# Reshaping a nanobody against a Stentor enkurin domain protein

An aspartate on a helix of the target meets two nanobody side chains at once, a tyrosine from CDR2 and an arginine from CDR3. The target is an enkurin domain-containing protein from Stentor coeruleus, and the site is largely helical, mixing charged side chains with leucines.

Target sequence: MNSRNREVKTFSNIPATRSSINRLETEVKKLRKELDSLIALKIYKPDEVRNTDAHAIEELRHLIETKESTILQLKLML

Starting nanobody (VHH): QVQLQESGGGLVQAGGSLRLSCTYSGQTDDILLMGWFRQAPGKERETVATIYPLIGSAQYADAVKGRFTISRDNAKDTVYLEMNSLKPEDTAVYYCASRNRSDGGGEFVNWGQGTQVTVSS

In silico complex, binder last:
């Protein structure tokens, strides 16, 4: 028994779902580039790391994780 | 290279409000951190507020907490400083600046020309 009739309920949403996935993947790519830059600063120039940079690293990790989870969830709807 | 332009400065009475704008252009995907700084005559430049534009995380100097708000409009490539409850000691030239990942990310290397804020009592 299929208790989830998603193809019928989301038929008009398939193009919007693909668009949302593309947008989120672009956002994740930018966030990962920023995260990599802060991590490189921490490794190669530790004297220039601010306390706010360490906090930003943690916020970036969380935000990326959340967006990647949303991407996976959306891909399951295709 | 990133280019920065401030606007919105002026003369205001104590207790008043202003909004400063910093529009950035060029290699804007290179920006890691944006900030507002100020310098009064005869004093050293000091940090007012900073923002990591992709995550929206903001930090403030103690002297402005609760009165100033930094924000970014990514669609307009603009960072704002909303200044409320202004005091005469807020009088300074206000500068917008950025830390860019291509320059190592450790120092603010791109600076605007500055905008004057004068708070009269």
């Amino acid at each position: 028994m299929n208790s989830r009739n998603r193809e019928v309920k989301t038929f008009s949403n398939i193009p919007a779902t693909r668009s949302s996935i593309n947008r989120l993947e672009t956002e994740v790519k930018k966030l990962r580039k920023e995260l990599d830059s802060l991590i490189a600063l921490k490794i190669y120039k530790p004297d220039e790391v601010r306390n706010t940079d360490a906090h930003a690293i943690e916020e970036l990790r969380h935000l990326i994780e959340t967006k990647e989870s949303t991407i996976l969830q959306l891909k399951l709807m295709l | 290279q990133v280019q920065l332009q401030e606007s919105g400065g002026g003369l205001v009475q104590a207790g008043g409000s202003l909004r400063l704008s910093c529009t950035y252009s060029g290699q804007t995907d290179d920006i890691l951190l944006m900030g507002w700084f100020r310098q009064a005559p005869g004093k050293e430049r000091e940090t007012v507020a900073t923002i990591y534009p992709l995550i929206g995380s903001a930090q403030y100097a103690d002297a402005v907490k609760g009165r100033f708000t930094i924000s970014r409009d990514n669609a307009k490539d603009t960072v704002y400083l909303e200044m409320n409850s202004l005091k005469p000691e807020d009088t300074a030239v206000y500068y917008c600046a950025s830390r860019n990942r291509s320059d190592g990310g450790g120092e603010f290397v791109n600076w605007g020309q500055g905008t004057q804020v004068t708070v009269s009592s």

Every structure here comes from calculation, as does every gain, loss or lack of change, and none is measured. Residues are numbered sequentially along each chain, not by an antibody scheme. All substitutions are in the binder, and each variant is built on and compared with the reference, the best design up to that point.

## R99S

In CDR3, R99 forms a salt bridge with that aspartate, the target's D53, but also lies near the target's like-charged R50. What happens when serine takes its place?

Predicted binding is reduced, and the variant has no reliable docking position. The attraction to D53 probably outweighs any repulsion from R50.

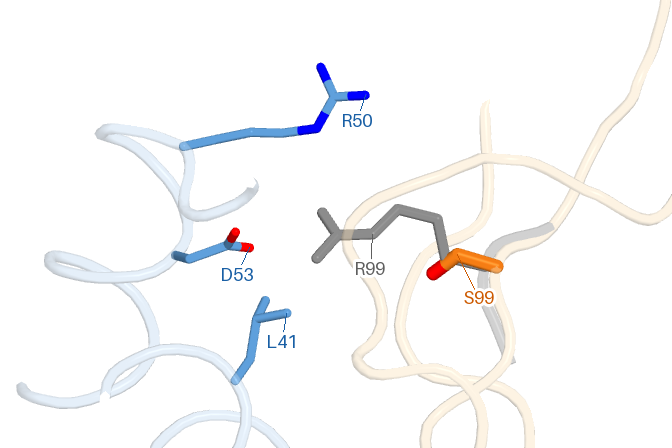
R99S overlaid on the reference pose near target L41, R50 and D53, with the old side chain gray, the new one orange and target residues blue. Throughout, dashed lines are the polar contacts of just the one model drawn; the text follows the consensus of the predictions, so the two can differ.

## L54V

L54 in CDR2 rests against the target's K30, L31 and E34. How does the shorter valine compare?

It makes a better predicted binder and becomes the reference. V54 keeps K30 and E34 but lets go of L31, while the binder's L32 shifts from target L38 to S37. The contacts do not explain the gain, though a compact side chain may let the loop settle more easily.

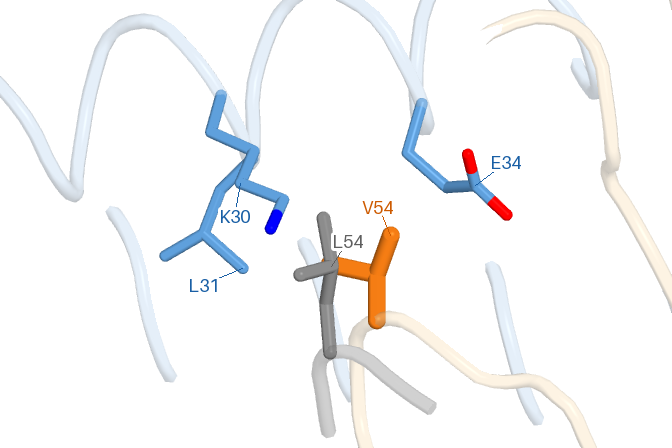
L54V with target K30, L31 and E34.

## G106L

G106 in CDR3 only grazes the target's L41 and E48. What does a leucine do here?

Predicted affinity falls sharply, and no convincing complex emerges. The loop may need glycine's flexibility, or there may be no room for a side chain.

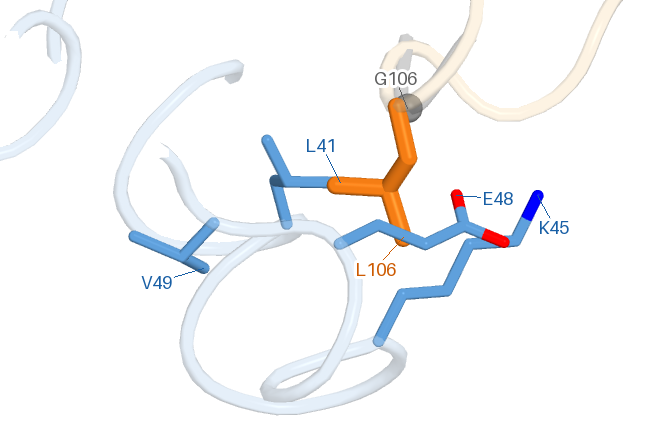
G106L overlaid on the reference pose near target L41, K45, E48 and V49.

## L32W

L32 in CDR1 now lies against the target's S37. How does tryptophan fare in that spot?

The calculation strongly disfavors it and cannot place the binder with confidence. The rigid double ring is probably too bulky to fit against the helix.

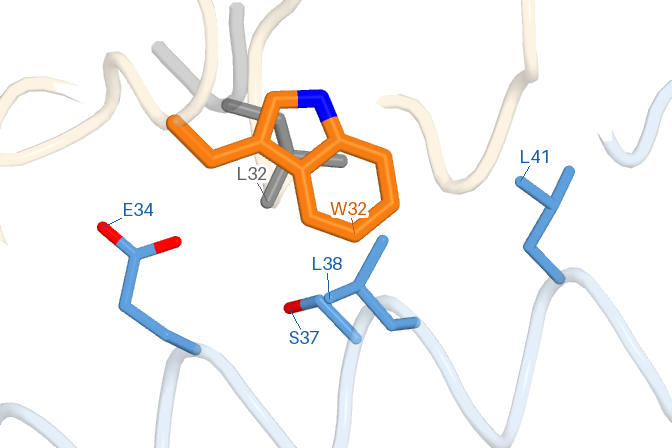
L32W with target E34, S37, L38 and L41.

## I55L

I55 in CDR2 contacts the target's A56, E59, L60 and L63. What comes of moving its branch one carbon outward, as in leucine?

Predicted binding is improved, and L55 is carried forward. It keeps A56, E59 and L60 while losing L63, and the backbone at both V54 and L55 now hydrogen-bonds to target E34. The binder's V54 also reaches target L31 and its Y52 reaches L38, although its R101 loses a salt bridge with E34. Less bulk beside the backbone plausibly lets CDR2 seat more snugly.

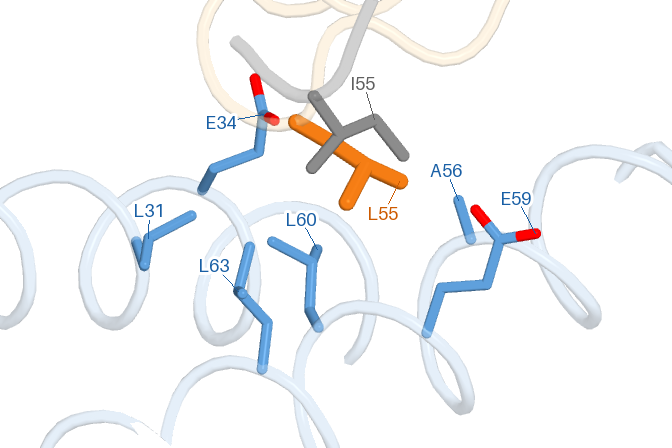
I55L with target L31, E34, A56, E59, L60 and L63.

## R99L

In this reference, R99 leans on target R50 as well as pairing with D53. What if the side chain is leucine?

Predicted binding is much weaker, with no dependable pose. Leucine can mimic part of arginine's hydrocarbon stem, but it offers D53 no charge, which is the likely problem.

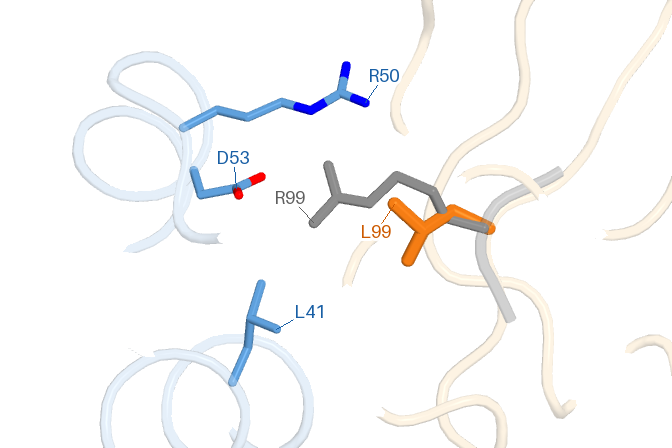
R99L overlaid on the reference pose near target L41, R50 and D53.

## Y52N

The binder's Y52, in CDR2, packs against target L38, T52, D53 and A56, and hydrogen-bonds to the side chains and backbone of T52 and D53. How does asparagine perform in this role?

The variant is a far poorer predicted binder, and its placement is uncertain. Asparagine can form hydrogen bonds, but presumably lacks the reach and broad surface of tyrosine.

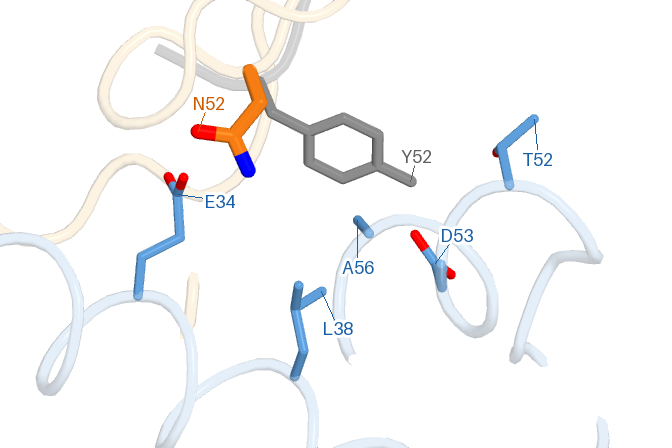
Y52N overlaid on the reference pose near target E34, L38, T52, D53 and A56.

## Y52R/L55V/G106V

Y52 holds the target around T52 and D53, L55 touches E34, A56, E59 and L60, and G106 brushes L41, E48 and R50. What follows when they become arginine, valine and valine together?

Predicted affinity drops steeply, and the calculation finds no trustworthy arrangement. Each change could disturb the fit, so this variant cannot assign the blame.

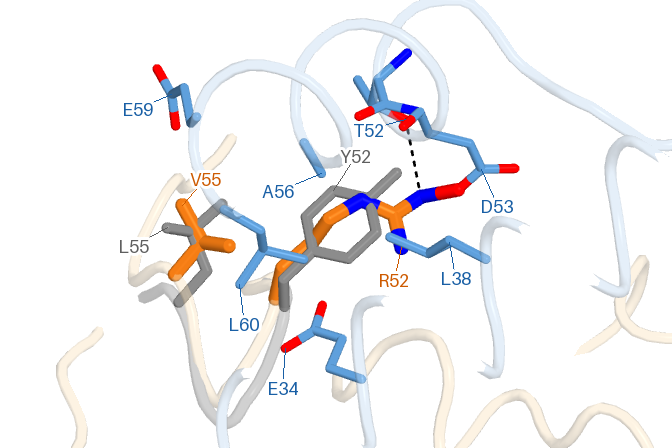
Y52R/L55V with target E34, L38, T52, D53, A56, E59 and L60.

## R99W

R99 lies along target R50 and bridges to D53. What would a tryptophan make of these neighbors?

It is heavily disfavored by the calculation, again without a reliable pose. An aromatic ring can stack on an arginine, but small, aliphatic and aromatic replacements have now all lost ground. Their shared lack of a positive charge for D53 is the simplest explanation.

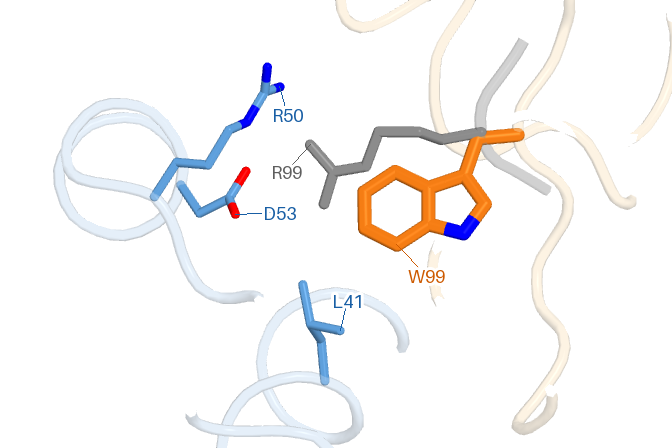
R99W with target L41, R50 and D53.

## Y52H

Y52 combines ring packing with hydrogen bonds to target T52 and D53. How does histidine, another polar ring, compare?

Predicted binding is greatly reduced, and the docking is unresolved. The smaller ring probably cannot put a polar group where tyrosine puts its hydroxyl.

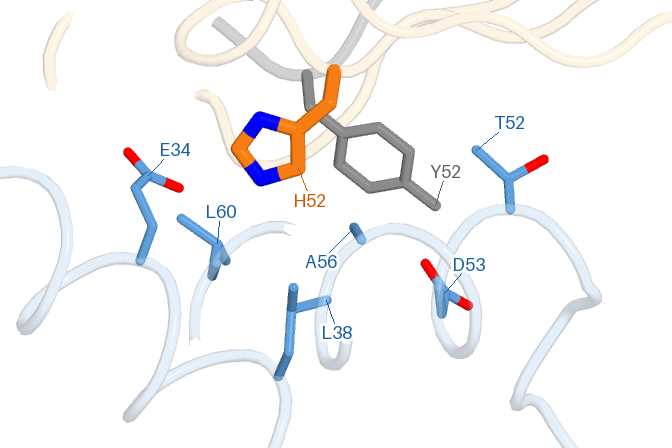
Y52H with target E34, L38, T52, D53, A56 and L60.

## G104L

G104 in CDR3 makes only glancing contact with the target's L41 and K45. What does leucine bring to this position?

Predicted binding is essentially unchanged, so the reference keeps glycine. L104 lies against target Y44 and K45. The binder's R101 and D103 gain hydrogen bonds involving the backbone, with target K33 and K45 respectively, while its D29 loses a salt bridge with K33. The gains and losses may simply cancel.

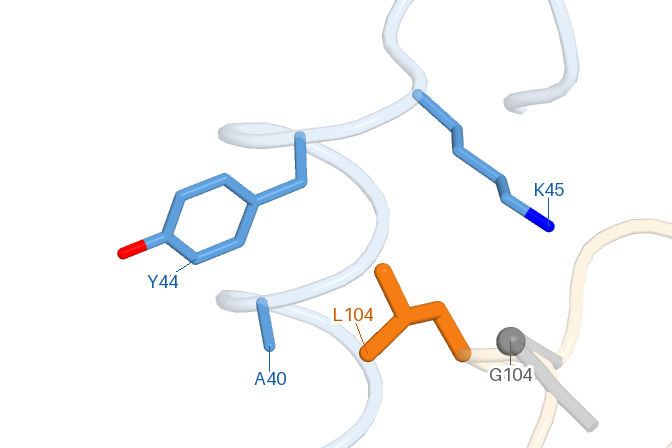
G104L with target A40, Y44 and K45.

## Y52R

Y52 spans target L38, T52, D53 and A56. What does arginine do when it is the only substitution?

Predicted affinity falls, though a defined complex remains. R52 forms a salt bridge with target D53, hydrogen-bonds to T52 and touches A56, but no longer reaches L38 or bonds to the target backbone. The binder's V54 and L55 lose their backbone bonds to target E34, which instead contacts its L32 and R101.

Arginine's length and charge seem to replace only part of what tyrosine supplies. The larger loss with Y52R/L55V/G106V therefore probably involves one or both valines.

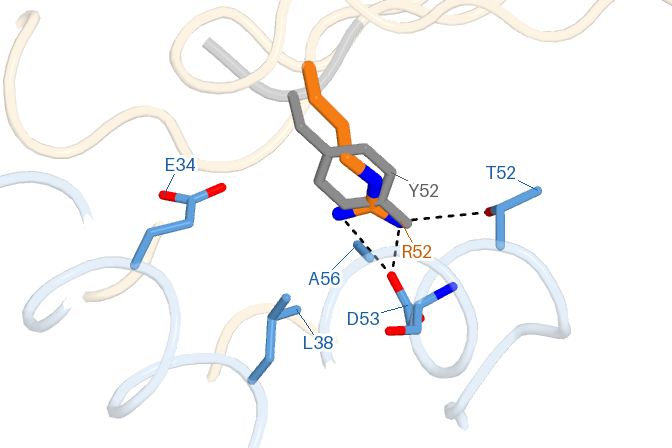
Y52R with target E34, L38, T52, D53 and A56.

## D103N

D103 in CDR3 has just a faint contact with the target's K45. What is the effect of neutralizing it to asparagine?

Predicted binding is stronger, and this variant becomes the reference. N103 hydrogen-bonds to K45 through its backbone. Since aspartate has the same backbone, the side chain probably acts indirectly, perhaps by adjusting the loop's shape or easing the cost of bringing a charge near the interface.

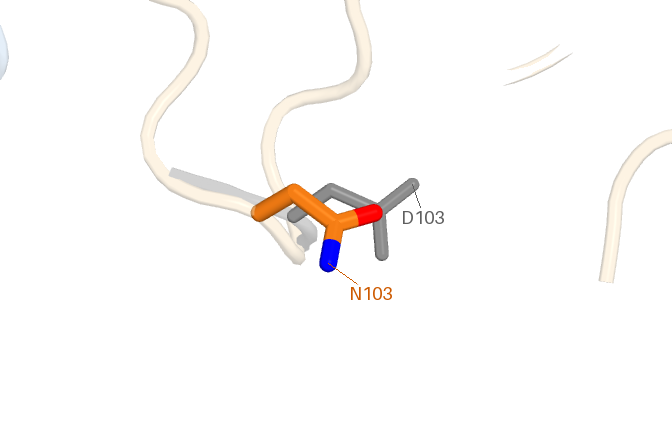
D103N, with no target residue close enough to be drawn.

## L55K

L55 sits on target A56, E59 and L60, with its backbone bonded to E34. How does lysine fare among these residues?

It gives a much poorer predicted binder with no settled pose. Despite the nearby glutamates, the side chain faces a partly hydrophobic patch, where burying a charge is probably costly.

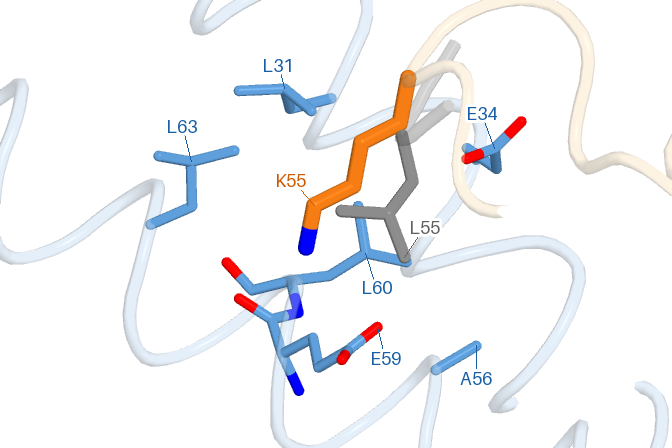
L55K overlaid on the reference pose near target L31, E34, A56, E59, L60 and L63.

## G104Q

G104 still only skims target L41 and K45. What happens with glutamine?

Predicted binding is far weaker. Q104 touches target Y44, and the binder's R101 gains a hydrogen bond to the backbone of target K33, so the contacts hardly account for the loss. Leucine was tolerated here, which might implicate the polar amide, but it was tested before D103N changed the neighboring residue.

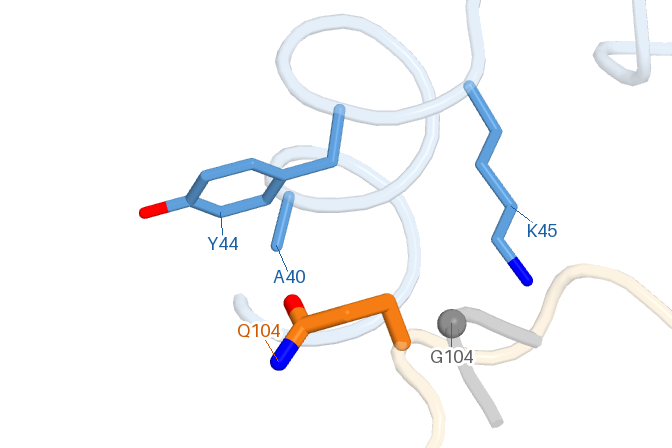
G104Q with target A40, Y44 and K45.

## D29S/R101G/E107R

D29 in CDR1 forms a salt bridge with target K33. In CDR3, R101 lies against target K33 and S37, hydrogen-bonding to S37, and E107 sits near the like-charged target E48. What is the net effect of serine, glycine and arginine at these positions?

The combination is favored by the calculation and becomes the reference. R107 now packs against E48 and forms a salt bridge with it, while S29 and G101 keep only slight contacts, with target K33 and L41 respectively. The binder's R99 gains a hydrogen bond to the E48 backbone, its S102 meets target L41 and its F108 meets target R50, though N103 loses its bond to K45.

Turning repulsion into attraction at E48 is an appealing explanation, and glycine may let CDR3 resettle. No variant separates these substitutions, however, so the credit belongs to the set.

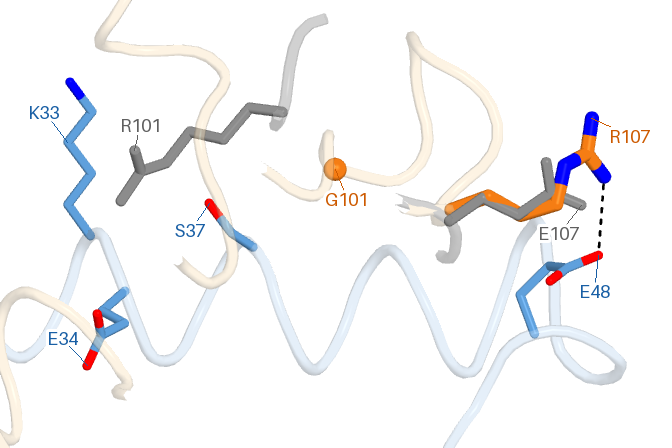
R101G/E107R with target K33, E34, S37 and E48.

## S29R/L55G/S102F

S29 just reaches target K33, L55 contacts target E34, A56, E59 and L60, and S102 rests on target L41. How do arginine, glycine and phenylalanine do together?

Predicted affinity falls a long way, and no credible pose is found. Arginine could repel K33, glycine gives up leucine's packing, and phenylalanine could crowd L41, but their effects cannot be told apart.

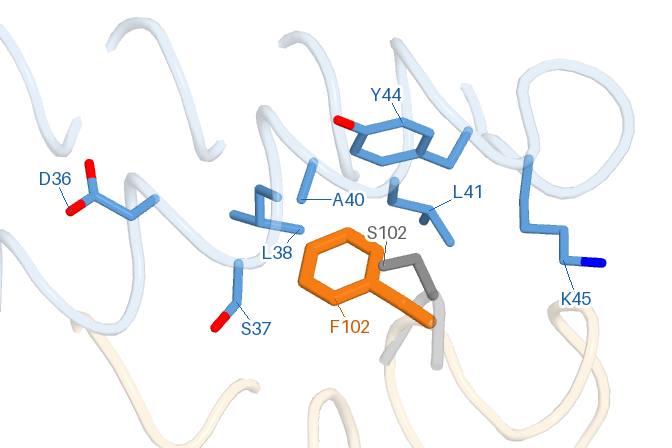
S102F overlaid on the reference pose near target D36, S37, L38, A40, L41, Y44 and K45.

## The resulting design

The best design carries D29S/L54V/I55L/R101G/D103N/E107R. It is a far better predicted binder than the starting nanobody, and its interface is modelled with confidence.

Final sequence: QVQLQESGGGLVQAGGSLRLSCTYSGQTSDILLMGWFRQAPGKERETVATIYPVLGSAQYADAVKGRFTISRDNAKDTVYLEMNSLKPEDTAVYYCASRNGSNGGGRFVNWGQGTQVTVSS

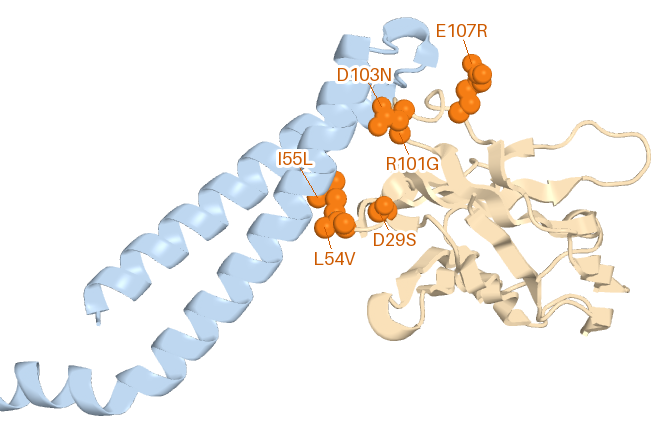
The whole final complex, with the target pale blue, the binder pale orange and the side chains that differ from the start as orange spheres.

## What this target wants from a binder

The predictions favor two anchors around target D53: a tyrosine at binder position 52, for ring packing and hydrogen bonds that extend to target T52, and an arginine at 99 for the salt bridge. Every replacement tried at either position is disfavored.

Beside these, they favor modest hydrophobic side chains. The binder's V54 lies on target K30, L31 and E34, its L55 on A56, E59 and L60, and its L32 on S37 and L38, while the backbone at 54 and 55 bonds to target E34. In CDR3, neutral asparagine is preferred to aspartate at 103. An arginine at 107 facing target E48 is supported only as part of a set with S29 and G101.

The calculations argue against tryptophan at binder position 32, lysine at 55, glutamine at 104 and leucine in place of G106. Extra contacts alone, as with leucine at 104, do not guarantee stronger predicted binding.